# Nanobody substitutions against a Lactiplantibacillus bacteriocin immunity protein

Target, the bacteriocin immunity protein: MMKQQQKLARLTTVNQLLEQLNTSVPIEKVEIRKLISQAYATINQPDSVTKRYQQIPDAINELIGQLQVMAVAKKYHFSSEQDQLIANLTTSTNKMFAHGWYGLIAMSGIGK

Starting nanobody, numbered sequentially along the chain: EVQLVESGGGLVQAGGSLRLSCVASGIGANIDNMAWYRQPPGNERDWVATIFGDSTVYADSVKGRFTVSRDNAKNTLYLQMNSLEPEDTATYYCWDPRTEIWGQGTLVTVSS

The predicted pose of the binder on its target:
Amino acid sequence: MMKQQQKLARLTTVNQLLEQLNTSVPIEKVEIRKLISQAYATINQPDSVTKRYQQIPDAINELIGQLQVMAVAKKYHFSSEQDQLIANLTTSTNKMFAHGWYGLIAMSGIGK
Amino acid sequence: EVQLVESGGGLVQAGGSLRLSCVASGIGANIDNMAWYRQPPGNERDWVATIFGDSTVYADSVKGRFTVSRDNAKNTLYLQMNSLEPEDTATYYCWDPRTEIWGQGTLVTVSS
Repeated sequence: MMKQQQKLARLTTVNQLLEQLNTSVPIEKVEIRKLISQAYATINQPDSVTKRYQQIPDAINELIGQLQVMAVAKKYHFSSEQDQLIANLTTSTNKMFAHGWYGLIAMSGIGK
Repeated sequence: EVQLVESGGGLVQAGGSLRLSCVASGIGANIDNMAWYRQPPGNERDWVATIFGDSTVYADSVKGRFTVSRDNAKNTLYLQMNSLEPEDTATYYCWDPRTEIWGQGTLVTVSS
């Protein structure tokens, strides 16, 4: 019981950030929106709350890595708003799995 | 309370088509971010598709044959299933990860 509610709250926060990021991307940018939707699908399988929560680091890392590949390839230019949403995604997962993630948020323009 | 009711299942011959519906009702119900799952006889539930905002992602086994859509005015999610095969025989469910609510399911039987 303890931690179940915290895990569900964390899932809710990550899902809200994914929804905000998806909405901020123009609808015609299908490749980006597909990547966001795949991360959502990965962490929202009908498994136990614990199993879903455990998927967050890998799902978000995969998403952010793919977005970085697209940015380096000049397939998409992320706005300041989108950079902030991406940073918030990594910060939300870093507090839960604070190992190896800070390098990724430098891409969003807020890394120090 | 949120309720999900699937309908549209039935018996169909291989190569045929069927459209399933999932109606969401109750205070707070919406269909913005939902998934279709199926449970073949004697097996666990398999992911079929996820709708996330205006984006959809599909399991490899159904890509090109199944299409998810929605009618926001009717609060209804649809699954259009084409080129059906006996392996598609299952009870089909819609699922809302925000409320963790399942529908009761609708049985699809695909005969040779």

All structures and binding changes described here are computed predictions, not experimental observations.

Step 1. Thr50Ser alters a nanobody CDR2 residue that rests against target Tyr40 and Ala41. The substitution is predicted to diminish binding, and the starting design remains the baseline. No reliable bound arrangement emerges, but threonine's methyl group may be needed to fill the space beside those residues.

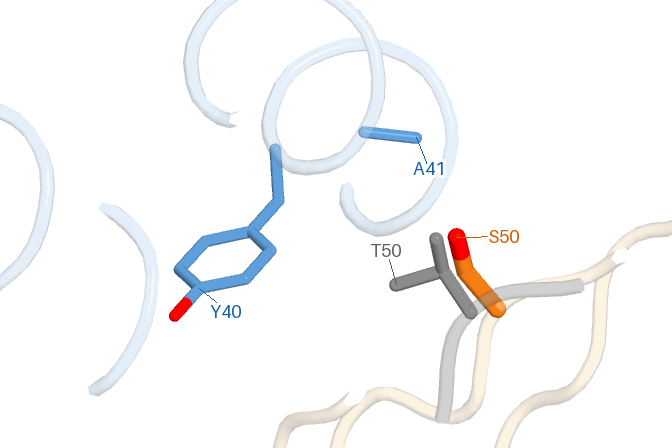
Thr50Ser beside target Tyr40 and Ala41, with the old side chain in gray, the new one in orange and target residues in blue. The close-ups each come from a single predicted structure, whose polar contacts are dashed; the description keeps to bonds found in a majority of the models.

Step 2. Phe52Tyr adds a hydroxyl to a CDR2 ring that touches target Leu18, Glu19, Asn22, Ile36, Ser37 and Tyr40, while its backbone hydrogen-bonds to Asn22. The calculation strongly disfavors it, so Phe52 stays. The complex cannot be modelled with confidence; possibly this enclosed site has no room for a longer side chain.

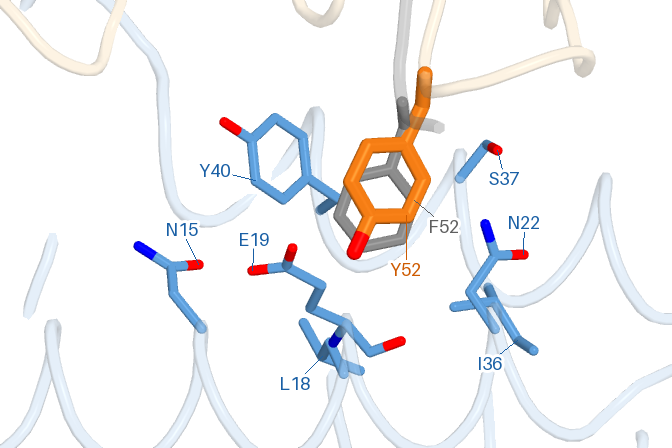
Phe52Tyr among target Leu18, Glu19, Asn22, Ile36, Ser37 and Tyr40.

Step 3. Ser55Thr enlarges a CDR2 residue that only grazes target Asn22, Arg33 and Ser37. It is predicted to boost binding and joins the baseline. Thr55 settles against target Arg33, Lys34 and Ser37, probably because the added methyl improves the fit while the hydroxyl is retained. An unfavorable approach between nanobody Lys63 and target Lys34 also disappears.

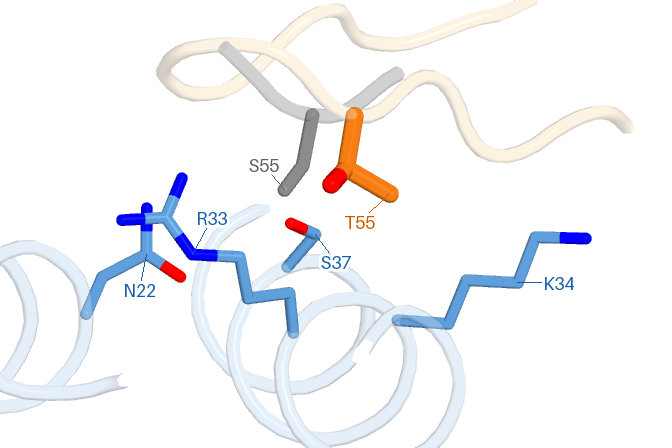
Ser55Thr with target Asn22, Arg33, Lys34 and Ser37.

Step 4. Trp95Ile replaces a CDR3 ring that lies against Pro46 in a target loop. Predicted binding diminishes, and the baseline keeps Trp95. Isoleucine still reaches Pro46, but a branched aliphatic group likely covers the proline less well than a broad, flat indole.

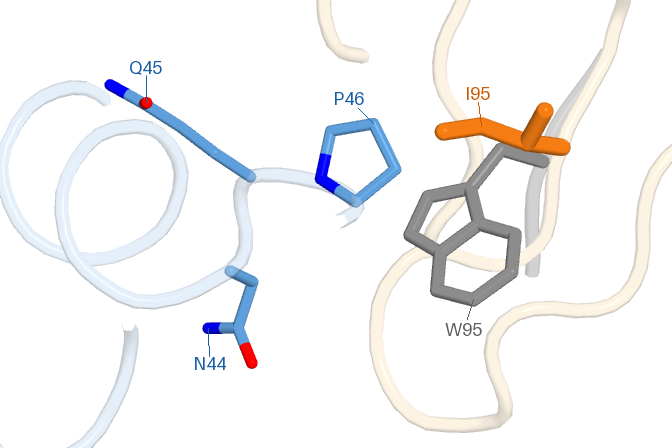
Trp95Ile near target Asn44, Gln45 and Pro46.

Step 5. Thr56Leu changes a CDR2 residue that just brushes target Lys34. The substitution is disfavored by the calculation and dropped. Leu56 finds no lasting partner on the target, so it may simply trade a polar group for exposed hydrophobic surface.

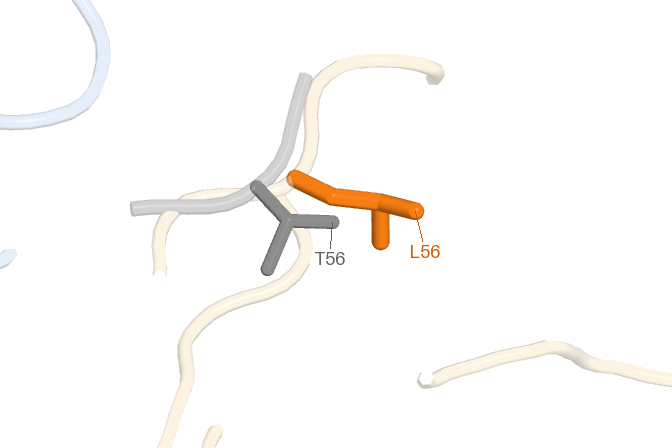
Thr56Leu, with no target residue close enough to draw.

Step 6. Ile31Val shortens a CDR1 side chain that has no persistent contact with the target. Predicted binding is essentially unchanged, and Ile31 stays. Valine makes no regular contact either, consistent with a conservative change outside the interface.

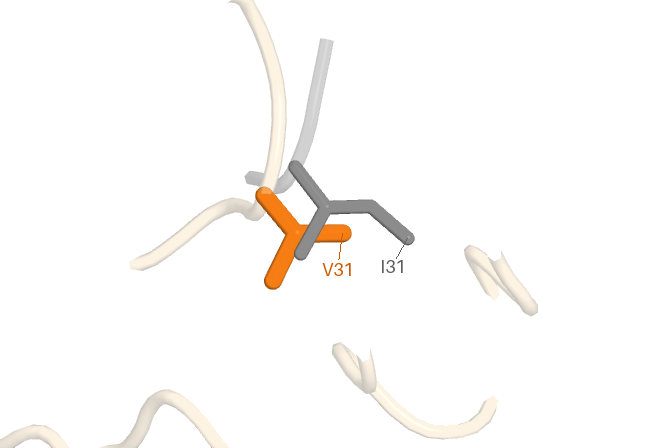
Ile31Val, with no target residue near enough to show.

Step 7. Phe52His puts a smaller, polar ring where phenylalanine meets target Leu18, Glu19, Asn22, Ser37 and Tyr40. The calculation favors it, and His52 enters the baseline. Histidine keeps these contacts except Glu19, and hydrogen-bonds to Ser37 and, through its backbone, to Asn22. Nanobody Val57 gains contact with target Gln38, while nanobody Asn33 loses its hydrogen bond to target Glu19. A compact ring capable of hydrogen bonding seems to suit this partly polar site.

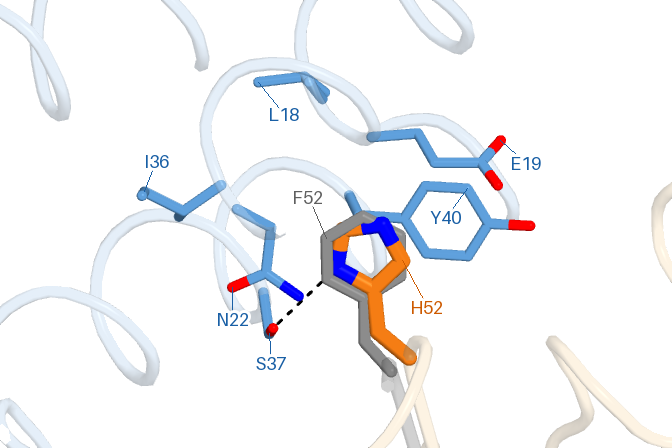
Phe52His surrounded by target Leu18, Glu19, Asn22, Ile36, Ser37 and Tyr40.

Step 8. Asp54Ser removes a negative charge from a CDR2 residue that leans on target Ile27. It is predicted to diminish binding and is not kept. Ser54 hydrogen-bonds to target Arg33 but leaves Ile27, and the new bond apparently does not make up for what aspartate provides.

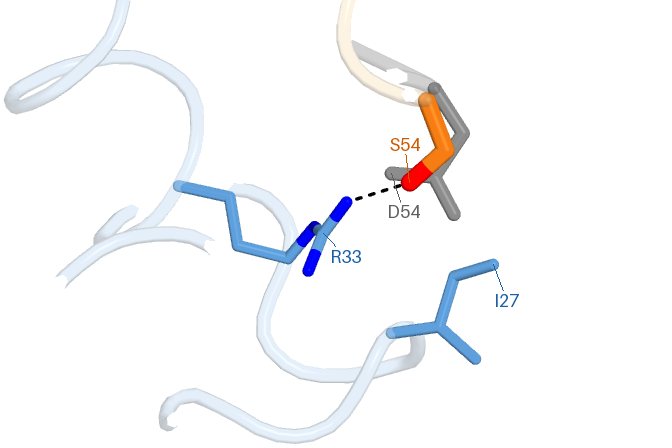
Asp54Ser near target Ile27 and Arg33.

Step 9. Val57Phe enlarges a CDR2 side chain seated against target Lys34, Ser37 and Gln38. The calculation disfavors the change, leaving Val57 in place. Phenylalanine trades Lys34 for Ala41, and other contacts rearrange: nanobody Tyr37 and Trp47 shift toward target Gln45, nanobody Asn33 gains a backbone hydrogen bond with target Tyr40, and His52 loses target Leu18. The bulky ring may push the nanobody into a poorer position.

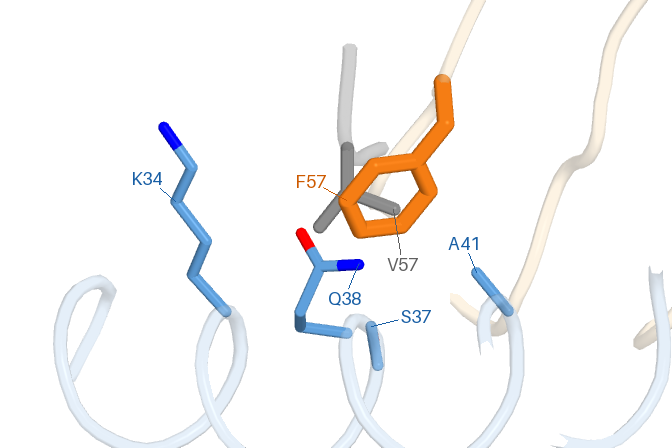
Val57Phe alongside target Lys34, Ser37, Gln38 and Ala41.

Step 10. His52Trp replaces the residue that contacts target Leu18, Asn22, Ser37 and Tyr40 and hydrogen-bonds to Asn22 and Ser37. Predicted binding diminishes sharply, so His52 stays. No dependable complex is obtained. Together with the tyrosine result, this suggests that rings larger than phenylalanine do not fit.

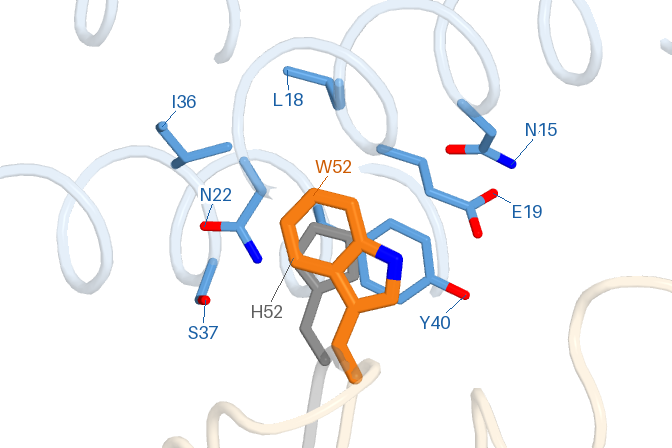
His52Trp among target Leu18, Glu19, Asn22, Ile36, Ser37 and Tyr40.

Step 11. His52Ile puts an aliphatic group in place of the same ring, which touches target Leu18 and Tyr40 and hydrogen-bonds to Ser37. It is strongly disfavored by the calculation and discarded. Isoleucine keeps the backbone bond to Asn22 and reaches Glu19, and nanobody Asn33 regains its bond to Glu19, but the Leu18 contact and Ser37 hydrogen bond vanish. The site appears to need a flat shape as well as modest size.

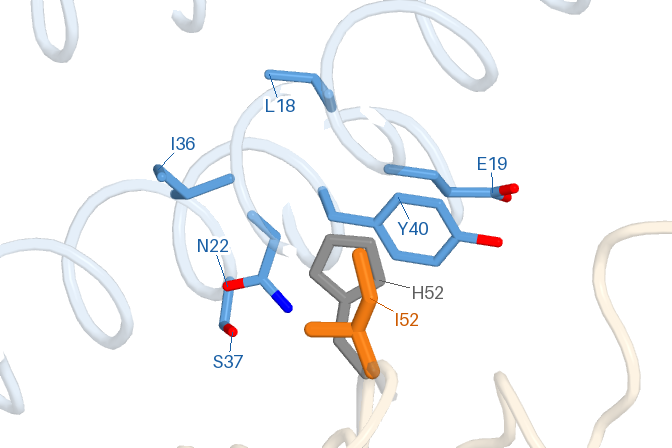
Phe52's successor in the substitution His52Ile, with target Leu18, Glu19, Asn22, Ser37 and Tyr40.

Step 12. Glu100Asp shortens a CDR3 side chain that forms a salt bridge with target Arg52. The substitution is predicted to boost binding and is carried into the baseline. Asp100 keeps the negative charge but has no consistent target partner. The contacts do not explain this gain.

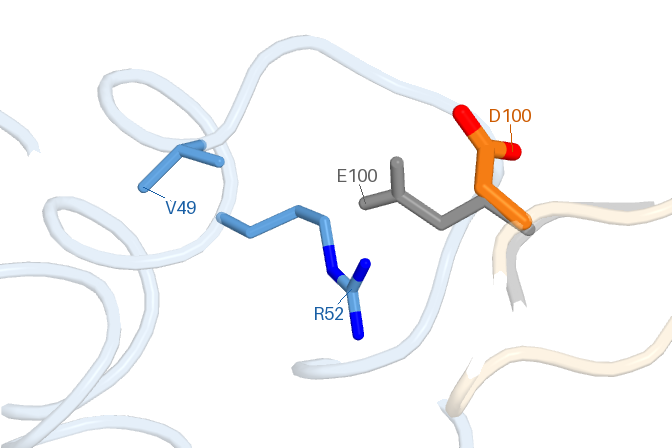
Glu100Asp near target Val49 and Arg52.

Step 13. Val57Pro alters the nanobody residue lying against target Lys34, Ser37 and Gln38. The calculation heavily disfavors it, and Val57 remains. The bound geometry is uncertain. Proline removes a backbone hydrogen-bond donor and restricts the chain, which could distort the strand leaving CDR2.

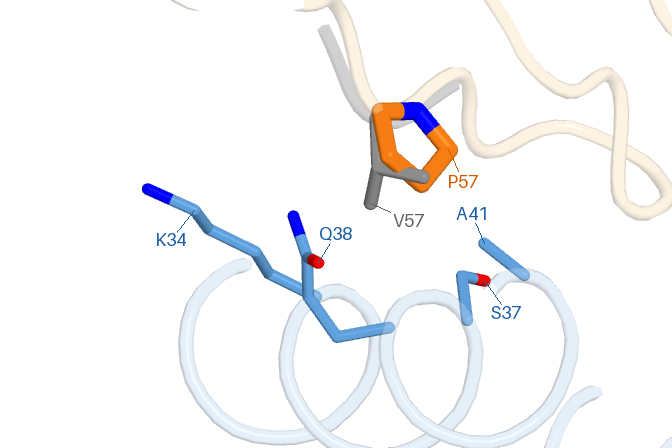
Val57Pro beside target Lys34, Ser37, Gln38 and Ala41.

Step 14. Asp54Tyr places a large, neutral ring where aspartate touches target Ile27. The calculation is about indifferent, and the baseline keeps Asp54. Tyrosine only skims target Ile27 and Arg33. Since it is tolerated and serine is not, some reach toward Ile27 may matter more than charge.

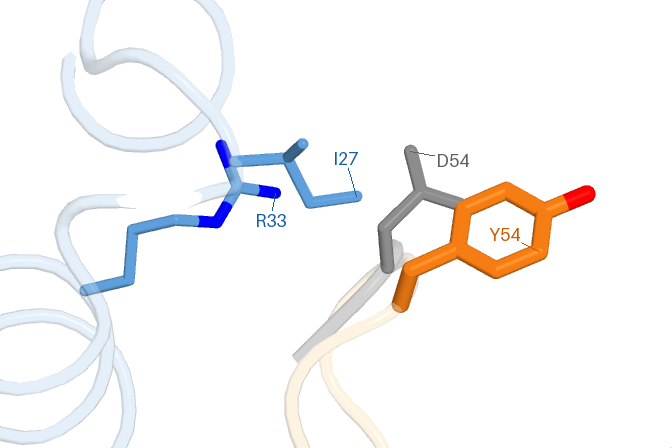
Asp54Tyr next to target Ile27 and Arg33.

Step 15. Asn33Leu makes a CDR1 residue that contacts target Tyr40 nonpolar at similar size. It is predicted to diminish binding greatly and is set aside. The calculation cannot settle on a bound arrangement. The polar amide may be important here, close to target Glu19.

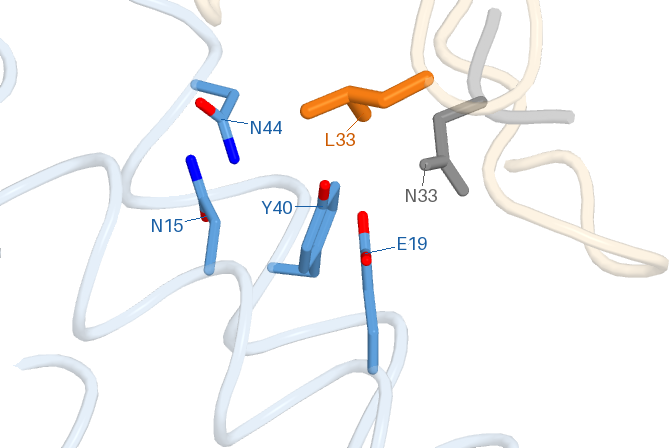
Asn33Leu with target Asn15, Glu19, Tyr40 and Asn44.

Step 16. Asn33Met gives the same nanobody position, against target Tyr40, a longer and more flexible side chain. Predicted binding falls steeply, so Asn33 stays. Methionine touches target Glu19 and Tyr40, and His52 reaches target Ile36, but Val57 loses target Lys34 and Gln38. As with leucine, a hydrophobic group seems ill suited to these polar surroundings.

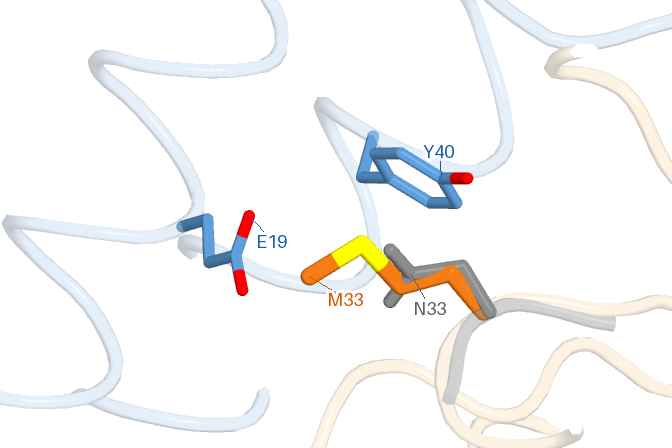
Asn33Met beside target Glu19 and Tyr40.

Step 17. Trp95Ala removes the CDR3 ring that now spans target Asn44, Gln45 and Pro46. The substitution is strongly disfavored by the calculation and is not adopted. Alanine no longer holds contact with the target. Framework Tyr37 and Trp47 gain contacts with that loop, but nanobody Asn33 and Val57 lose target Tyr40 and Gln38, respectively. Alanine's larger penalty compared with isoleucine suggests that side-chain area matters here.

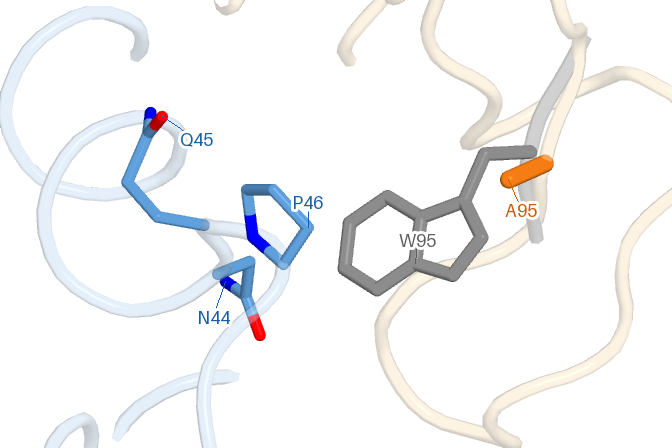
Trp95Ala facing target Asn44, Gln45 and Pro46.

Step 18. Thr55Asp charges a nanobody residue that touches target Arg33, Lys34 and Ser37 and, in the current baseline, hydrogen-bonds to Arg33. A large drop in binding is predicted, and Thr55 is retained. No trustworthy complex results. Despite the positive neighbors, a carboxylate may be the wrong shape or too costly to bury.

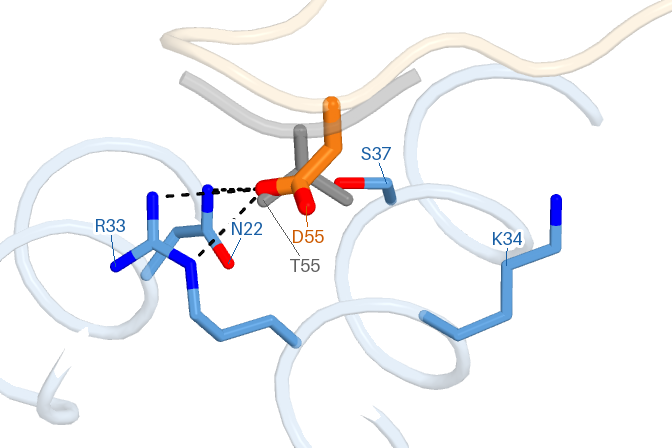
Thr55Asp among target Asn22, Arg33, Lys34 and Ser37.

Step 19. Thr55Val swaps the hydroxyl for a methyl in the residue that hydrogen-bonds to target Arg33 and touches Lys34 and Ser37. The calculation strongly disfavors it, and the baseline stands. Valine touches Arg33 and Ser37 but loses the hydrogen bond and Lys34. Nanobody Asp54 gains a salt bridge with target Arg33, while His52 loses its backbone bond to target Asn22 and Val57 loses Lys34. Given the serine and aspartate results, both of threonine's groups probably contribute.

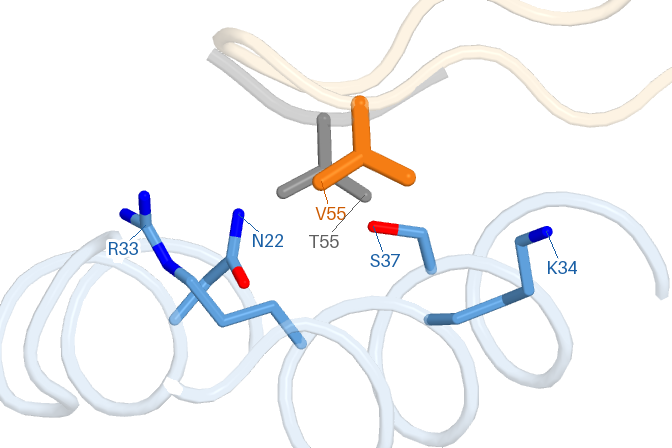
Thr55Val with target Asn22, Arg33, Lys34 and Ser37.

The best design carries Ser55Thr, Phe52His and Glu100Asp. It is predicted to bind far better than the starting nanobody, with moderate confidence in the modelled interface.

Final nanobody: EVQLVESGGGLVQAGGSLRLSCVASGIGANIDNMAWYRQPPGNERDWVATIHGDTTVYADSVKGRFTVSRDNAKNTLYLQMNSLEPEDTATYYCWDPRTDIWGQGTLVTVSS

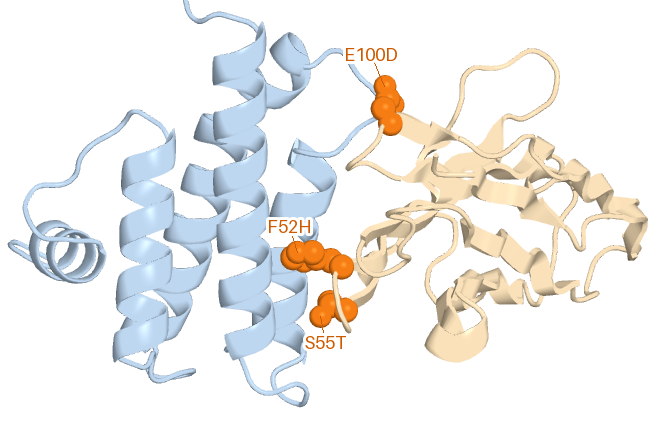
The final complex, with the target in pale blue, the nanobody in pale orange and the side chains that differ from the start as orange spheres.

Against this target, the predictions favor a closely fitted CDR2 on the helical surface. Nanobody position 52 does best with histidine, a compact ring that touches target Leu18 and Tyr40 and hydrogen-bonds to Ser37. Position 55 prefers threonine, which offers both shape and a hydroxyl at target Arg33. Thr50 against target Tyr40 and Ala41, Val57 against target Lys34, Ser37 and Gln38, and a small polar Asn33 beside target Tyr40 all outperform the alternatives tried. At the target's Asn44 to Pro46 loop, the predictions favor the broad ring of Trp95, accompanied by nanobody Tyr37, Pro97 and Trp102. Aspartate is preferred at nanobody position 100, even without the salt bridge to target Arg52.

The calculations argue against oversized rings at nanobody positions 52 and 57, isoleucine at 52, proline at 57, hydrophobic replacements at 33, 55 and 56, aspartate at 55, and smaller side chains at 50, 54 and 95.